# Substitutions in a minibinder against a Fur family regulator

The binder covers a surface of the Anaerofustis Fur family transcriptional regulator that runs from a helical face, where arginines flank an alanine and a phenylalanine, to a loop bearing methionines and aspartates. The starting design, 82 residues long, meets this surface with its second and third helices. All structures and binding effects described here are computed predictions, not measurements.

Target sequence: MENTRNTIQKKIIFNTLKSMKEHPSAQEVYEKVHEKHSTISRATVFRVLNNLASLGHLNRLRMPDMPDLYDYKTTGHYHIKCRECNDIKNVEVEFLNDIDKEVENDSGYKILNHNLVFEGICPTCQKDMDKK

Starting binder sequence: ESEFLRRAREVYERGDEEGYDRFFDETYEFFEEQGGPLARRGLILLERAFPAAEERKRYESFYEALEEYLSEVEDLLRRLAQ

Backbone model:
């Protein structure tokens, strides 16, 4: 009974994430889940998303000083974060699909996924710094 | 042991899942309403506390593994309330 309920909750949360367009945070997923499933707690949504990501069923983007972001598709892409204003933007570069194999050959680890987050200074913040 | 940690332990030890969920929810909403860097740090710590505790419970009780992160959350709550 408990396992069946947990399976139903997991499916609801996963399907909700799957219906969302961008990389929602756990809070954003919770808000969407809560609209139709008010009995599923915030704690449950956060825990389920983290567990699914740990098992490789979701992609998780973990950034310094930012909430985790989730994507139901495992095909990755990269992001860049402005150090000054914390704005985050998609990076329009080819995803390095073969890097995992190179790391396996070097380390002997089985690589489950990877991600890259560039850190820089956005054009707007660069202008502000140049004014001085 | 602070009152915050004692409350969390009581809810957990009694198996009061709804009480713990409410405790988590109330804490999350407080940080979200405050805003700013300390509140953001608090939300991140709260978000990551359960996975860290579950990962460590092979070696420790669930509550003991969670206590480290909850004490940091409590400190942030105290600093924001002043």
């Amino acid at each position: 009974m408990e396992n069946t309920r947990n399976t139903i909750q997991k499916k609801i949360i996963f399907n909700t994430l799957k219906s969302m367009k961008e990389h929602p945070s756990a809070q954003e997923v919770y808000e969407k889940v809560h609209e139709k499933h008010s009995t599923i707690s915030r704690a449950t949504v956060f825990r389920v998303l983290n567990n699914l990501a740990s098992l490789g069923h979701l992609n998780r983007l973990r950034m310094p000083d930012m909430p985790d972001l989730y994507d139901y598709k495992t095909t990755g892409h990269y992001h860049i974060k402005c150090r000054e204003c914390n704005d985050i933007k998609n990076v329009e570069v080819e995803f390095l699909n073969d890097i995992d194999k190179e790391v396996e050959n070097d380390s002997g680890y089985k690589i489950l996924n990877h991600n890259l987050v560039f850190e820089g200074i956005c054009p707007t913040c660069q202008k502000d710094m140049d004014k001085k | 042991e602070s009152e915050f940690l004692r409350r969390a332990r009581e809810v957990y030890e009694r198996g009061d899942e709804e009480g713990y969920d409410r405790f988590f929810d109330e804490t999350y909403e407080f940080f979200e309403e405050q805003g700013g860097p300390l509140a953001r740090r608090g939300l991140i710590l709260l978000e990551r506390a359960f996975p860290a505790a579950e990962e460590r419970k092979r070696y420790e009780s669930f509550y003991e593994a969670l206590e480290e992160y909850l004490s940091e959350v409590e400190d942030l709550l105290r600093r924001l309330a002043q």

Each mutant is made from, and compared with, the best design so far. Substitutions always refer to the binder.

## D21K and E47Y

The D21K/E47Y mutant is predicted to bind far more loosely than the starting design and is dropped. Originally, binder D21 hydrogen-bonds to target S41, while binder E47 lies against target F46 and bonds to the target's D68 backbone. The mutant cannot be placed reliably, and neither substitution can be singled out.

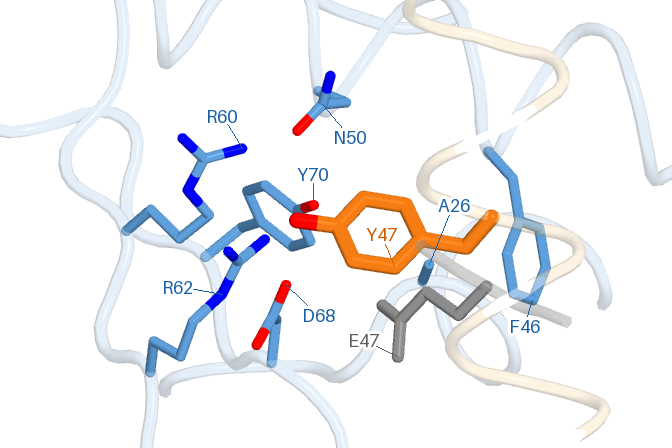
E47Y overlaid on the earlier pose near target F46 and D68, with the old side chain gray, the new one orange and target residues blue. In every panel, a dashed line is a polar contact in that particular model; the text follows the consensus of the predictions, so the two can differ.

## P51N

With P51N, the modelled association improves, and the substitution is kept. Both side chains rest against target N50, but removing proline may relax helix 3. Elsewhere, binder D21 trades target S41 for a salt bridge to target R47, and binder E32 gains bonds to target Q27 and R42.

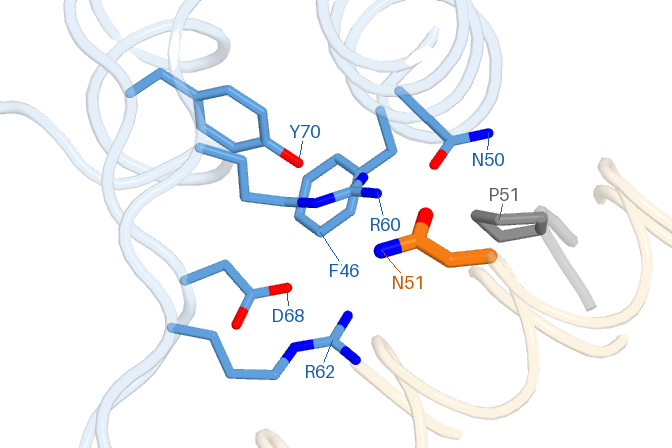
P51N with target F46, N50 and D68.

## E54Q and E74S

Predicted binding goes up with E54Q and E74S, and both are carried forward. In helix 3, glutamine gives up a salt bridge to target R47 but still leans on it and adds a hydrogen bond to target N50. Position 74, in helix 4, has no lasting target contact, so E54Q is the likelier contributor, though it is not isolated.

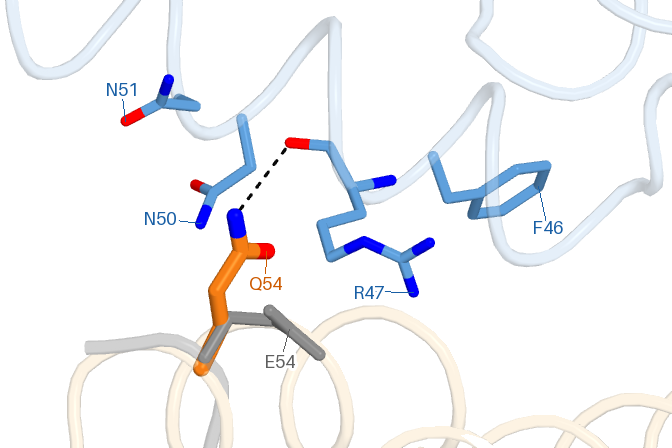
E54Q beside target R47 and N50.

## I44K and Q54R

For I44K with Q54R, computed affinity is sharply down, and the pair is discarded. No dependable pose remains. Beforehand, binder I44 nestles against target loop residues D65, M66 and P67, and binder Q54 meets target R47 and N50. Either new positive charge could be responsible.

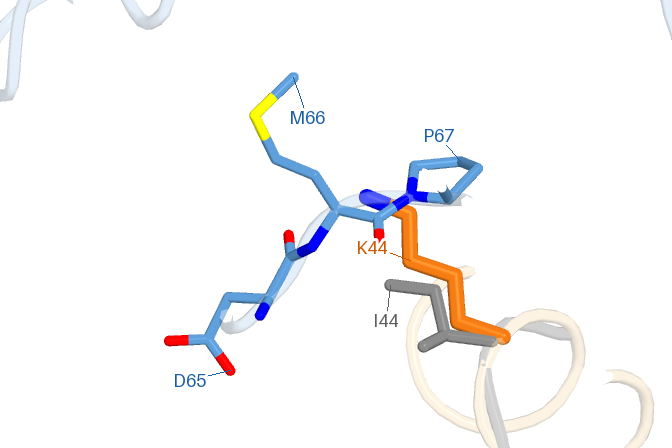
I44K overlaid on the earlier pose beside target D65, M66 and P67.

## D21W

The D21W mutant is expected to bind far more loosely and is not kept. Tryptophan still touches target A43 and R47 from helix 2 but cannot form aspartate's salt bridge to the arginine. Binder E17 also loses its bridge there, and binder F24 leaves target A43, suggesting costs from both lost charge and added bulk.

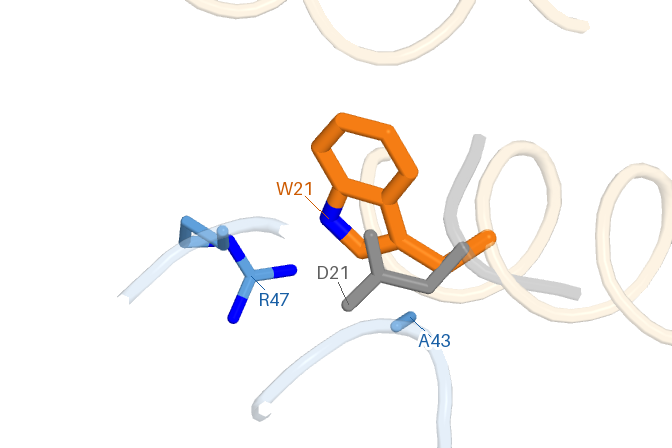
D21W beside target A43 and R47.

## D25V and N51D

With D25V and N51D, the modelled association deteriorates greatly, and neither is retained. Valine lacks the polar group with which binder D25 can bond to the target's A43 backbone, while aspartate brings charge beside target N50. Without a trustworthy pose, both explanations remain tentative.

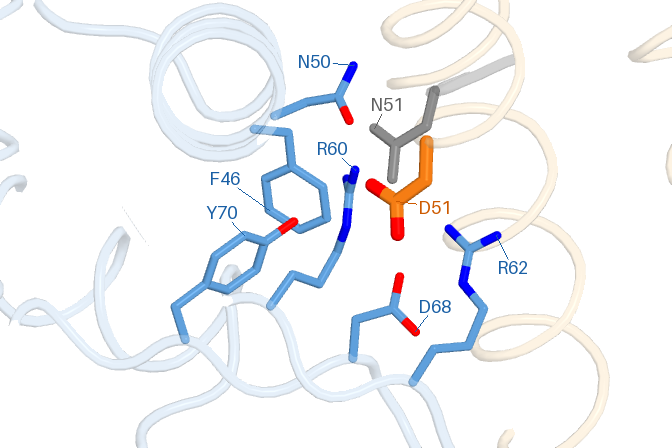
N51D overlaid on the earlier pose near target N50 and D68.

## R48E and Y69F

Predicted binding goes down with R48E and Y69F, so both are left behind. Binder R48 bridges to target D68 and bonds to the target backbone at M63 and M66, whereas glutamate holds no stable contact. Binder Y69 only grazes target R62, and phenylalanine loses that touch, so the charge reversal probably matters more.

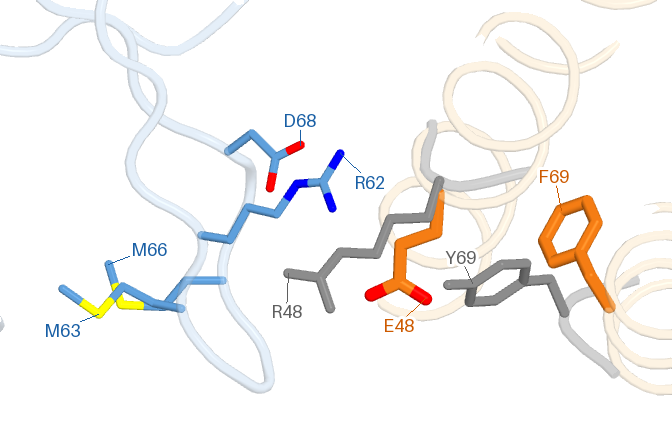
R48E and Y69F with target R62, M63, M66 and D68.

## F24I

For F24I, computed affinity is steeply down, and phenylalanine stays. Its ring reaches from helix 2 to target R42, A43 and F46, while the mutant finds no convincing pose. Hydrophobicity alone appears insufficient, perhaps because the smaller, branched isoleucine cannot cover this patch.

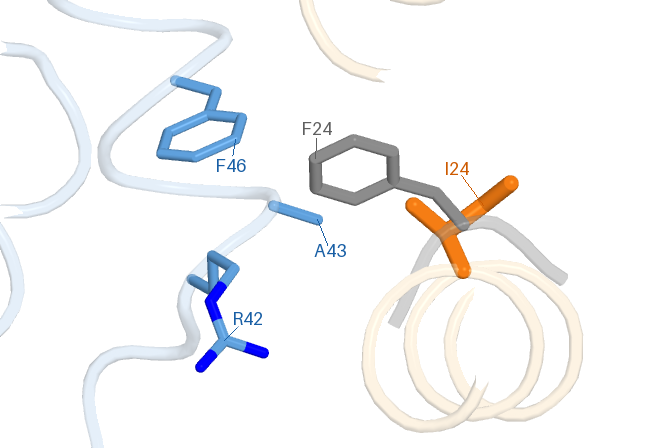
F24I beside target R42, A43 and F46.

## Y28E and F50Y

The Y28E/F50Y mutant is predicted to bind far more loosely and is dropped. Binder Y28 and F50 both normally contact target F46, from helices 2 and 3. Glutamate removes one ring, and tyrosine adds a hydroxyl to the other near target A43 and R47. The mutant's placement is uncertain, and either change could disrupt packing.

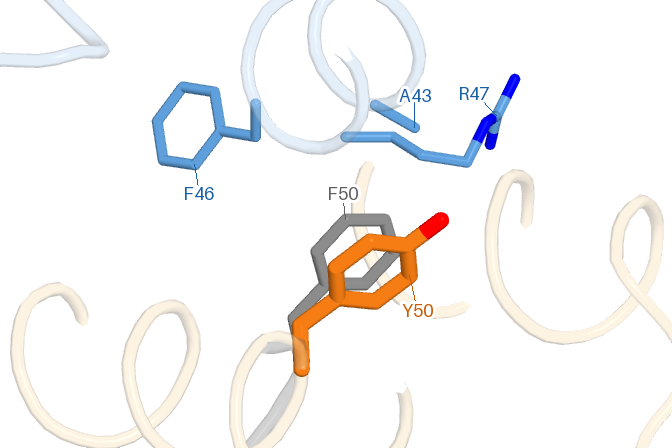
F50Y overlaid on the earlier pose beside target A43, F46 and R47.

## D21N and E47L

With D21N and E47L, the modelled association worsens greatly, and the pair is set aside. Asparagine removes the charge that pairs with target R47. Leucine might suit target F46 and relieve repulsion from target D68, but no reliable pose emerges to show any such benefit.

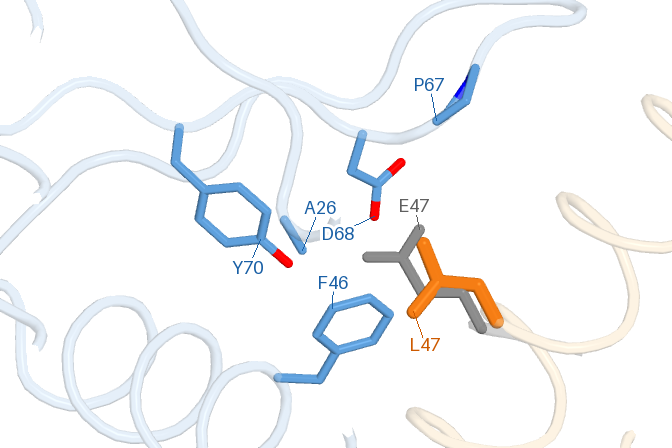
E47L near target F46, P67 and D68.

## E17R and N51R

Predicted binding stays about level with E17R and N51R, and neither is adopted. In helix 2, binder R17 replaces a salt bridge to target R47 with a meeting of like charges. Binder R51 gains a bridge to target D68 but approaches the positive target R60 and R62. Gains and losses may cancel.

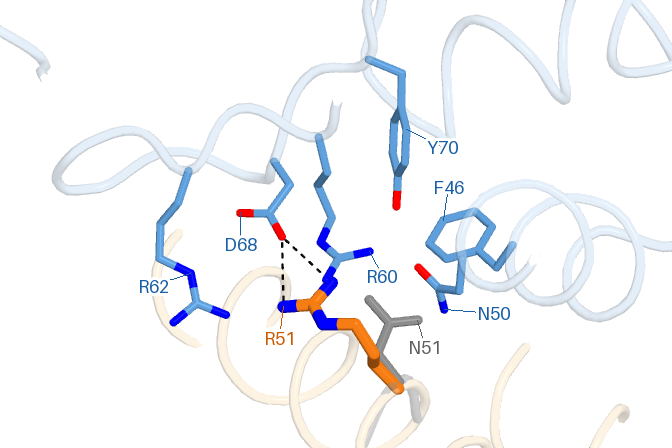
N51R among target N50, R60, R62 and D68.

## I44K

For I44K alone, computed affinity is far down, and isoleucine stays. Lysine bridges to target D68 and bonds to the target's M63 and M66 backbone, but gives up isoleucine's packing along the loop. The new polar bonds apparently cannot repay that loss and the cost of stripping water from lysine.

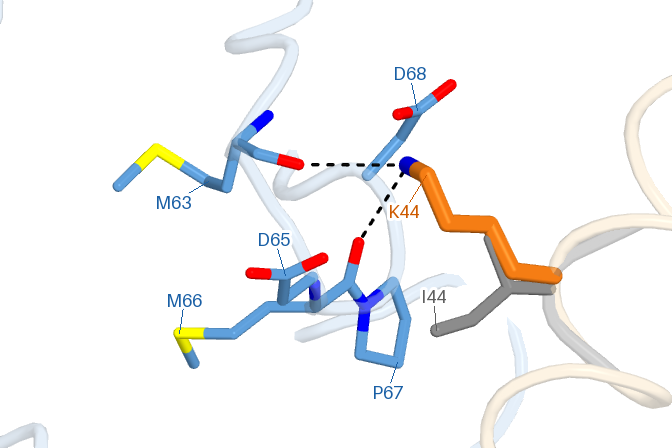
I44K with target M63, D65, M66, P67 and D68.

## F24I and I44V

The F24I/I44V mutant is expected to bind far more loosely and is discarded. It shrinks side chains facing both target F46 and the target loop, and has no well-defined pose. Since F24I alone causes a large predicted loss, this says little about valine.

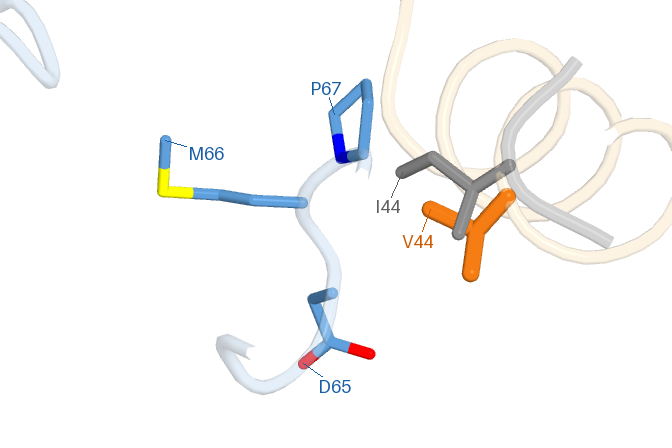
I44V beside target D65, M66 and P67.

## R41K and E55A

With R41K and E55A, the modelled association seems to hold, and the best design so far is unchanged. From helix 3, binder R41 only brushes target D65, and binder E55 skims target N50, S54 and R60. Neither replacement keeps a regular contact, so these touches appear to contribute little.

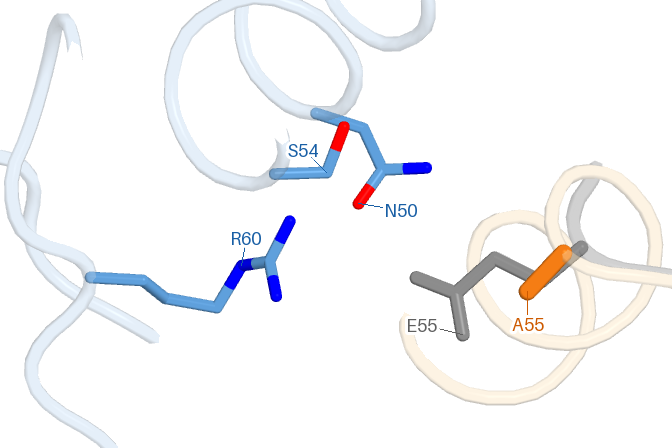
E55A near target N50, S54 and R60.

## D21V and E32R

Predicted binding goes down with D21V and E32R, and neither is kept. Valine still meets target A43 but loses the bridge to target R47. Binder R32 pairs with target E31, yet now faces a like charge in target R42, glutamate's former partner. Helix 2 thus loses two acids that probably complement these arginines.

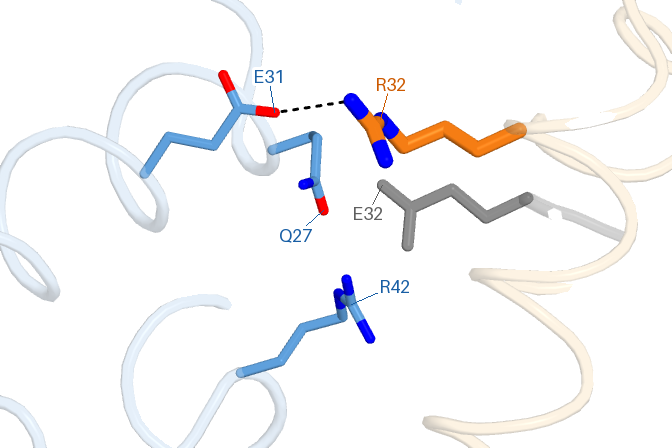
E32R with target Q27, E31 and R42.

## D25K and Q54Y

For D25K with Q54Y, computed affinity is sharply down, and the pair is dropped. The original residues hydrogen-bond to the target's A43 backbone and N50, respectively. Lysine may be repelled by the target's arginines, or tyrosine may crowd its site, but there is no credible pose to distinguish these possibilities.

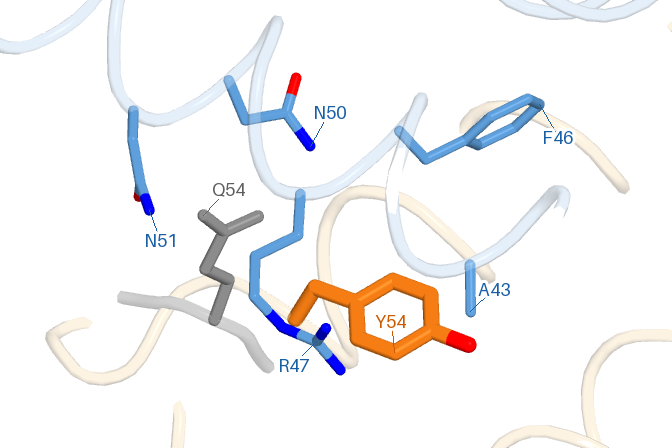
Q54Y near target R47 and N50.

## I44N

The I44N mutant is predicted to bind far more loosely and is not retained. Asparagine touches target M66 and bonds to its backbone but no longer covers target D65 or P67, and binder R48 loses its own bond to that backbone. As with lysine, polar bonding seems a poor replacement for nonpolar packing.

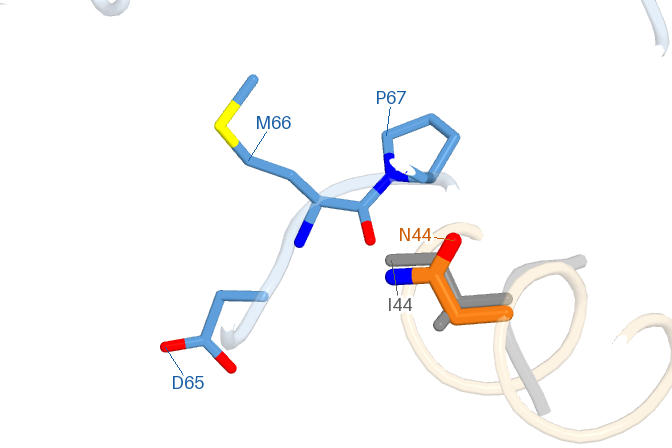
I44N beside target D65, M66 and P67.

## Y20Q and F30Y

With Y20Q and F30Y, the modelled association improves, and both are carried forward. Neither helix 2 position consistently touches the target, before or after. Elsewhere, binder E55 gains hydrogen bonds to target N50 and S54, while binder E32 loses both a bond to target Q27 and its closeness to the like-charged target E31. The effect looks indirect, and the contacts do not reveal its cause.

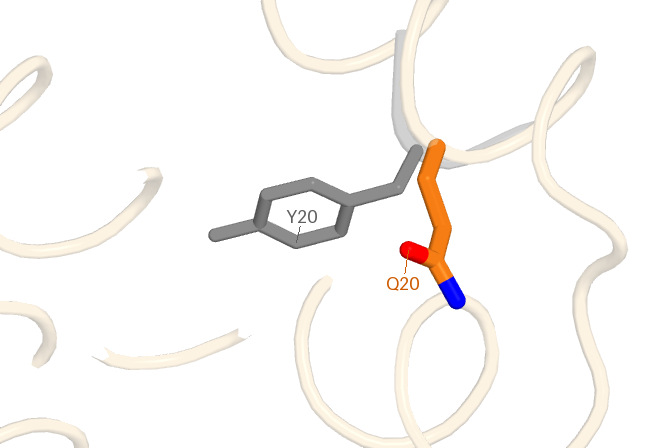
Y20Q, with no target residue close enough to be drawn.

## Y28S

Predicted binding goes down with Y28S, and tyrosine stays. Tyrosine hydrogen-bonds to target Q27 and spreads across target Q27, R42 and F46, whereas serine reaches only the arginine. The ring probably supplies both packing surface and the reach needed to position the hydroxyl.

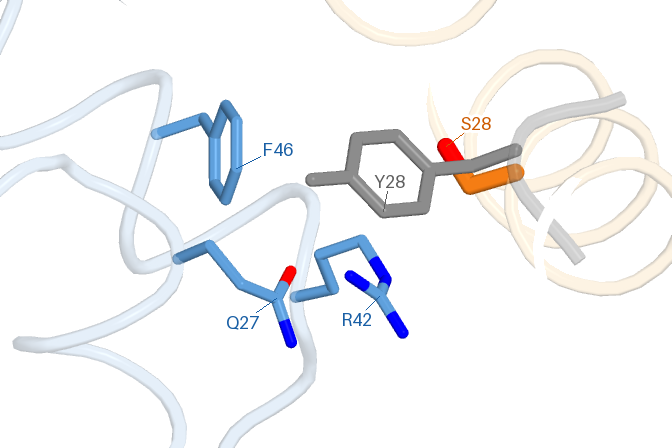
Y28S beside target Q27, R42 and F46.

## The design with Y20Q, F30Y, P51N, E54Q and E74S

The best design overall carries these five substitutions and is predicted to bind far better than the starting design, through a confidently modelled interface.

Final binder sequence: ESEFLRRAREVYERGDEEGQDRFFDETYEYFEEQGGPLARRGLILLERAFNAAQERKRYESFYEALEEYLSEVSDLLRRLAQ

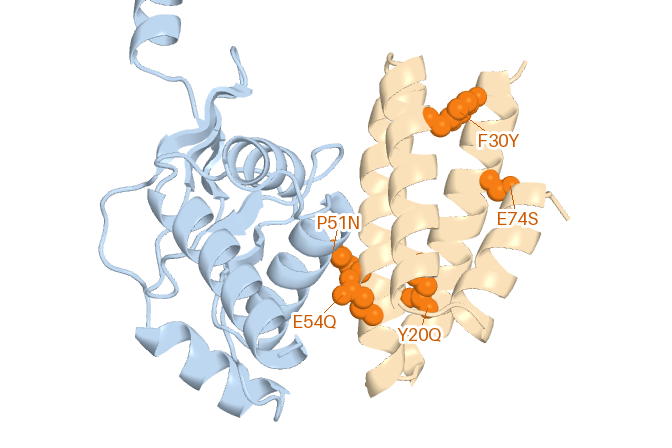
The final complex, with the target pale blue, the binder pale orange and side chains that differ from the start as orange spheres.

The predictions favor a binder with aromatic F24, Y28 and F50 gathered around target F46, although only the first two are tested singly. Along helix 2, they favor acids facing the target's arginines, most clearly binder D21 opposite target R47, with weaker evidence for binder E17, D25 and E32. At the target loop, they favor nonpolar isoleucine at binder position 44 and probably arginine at 48, which reaches both the target backbone and target D68. Near target N50, the preferred design uses neutral amides at binder positions 51 and 54.

The changes to avoid, by these predictions, are shrinking the binder's rings at 24 or 28, making 44 polar, removing the acid at 21 and restoring proline at 51. An added salt bridge or hydrogen bond should not be assumed to compensate for lost packing.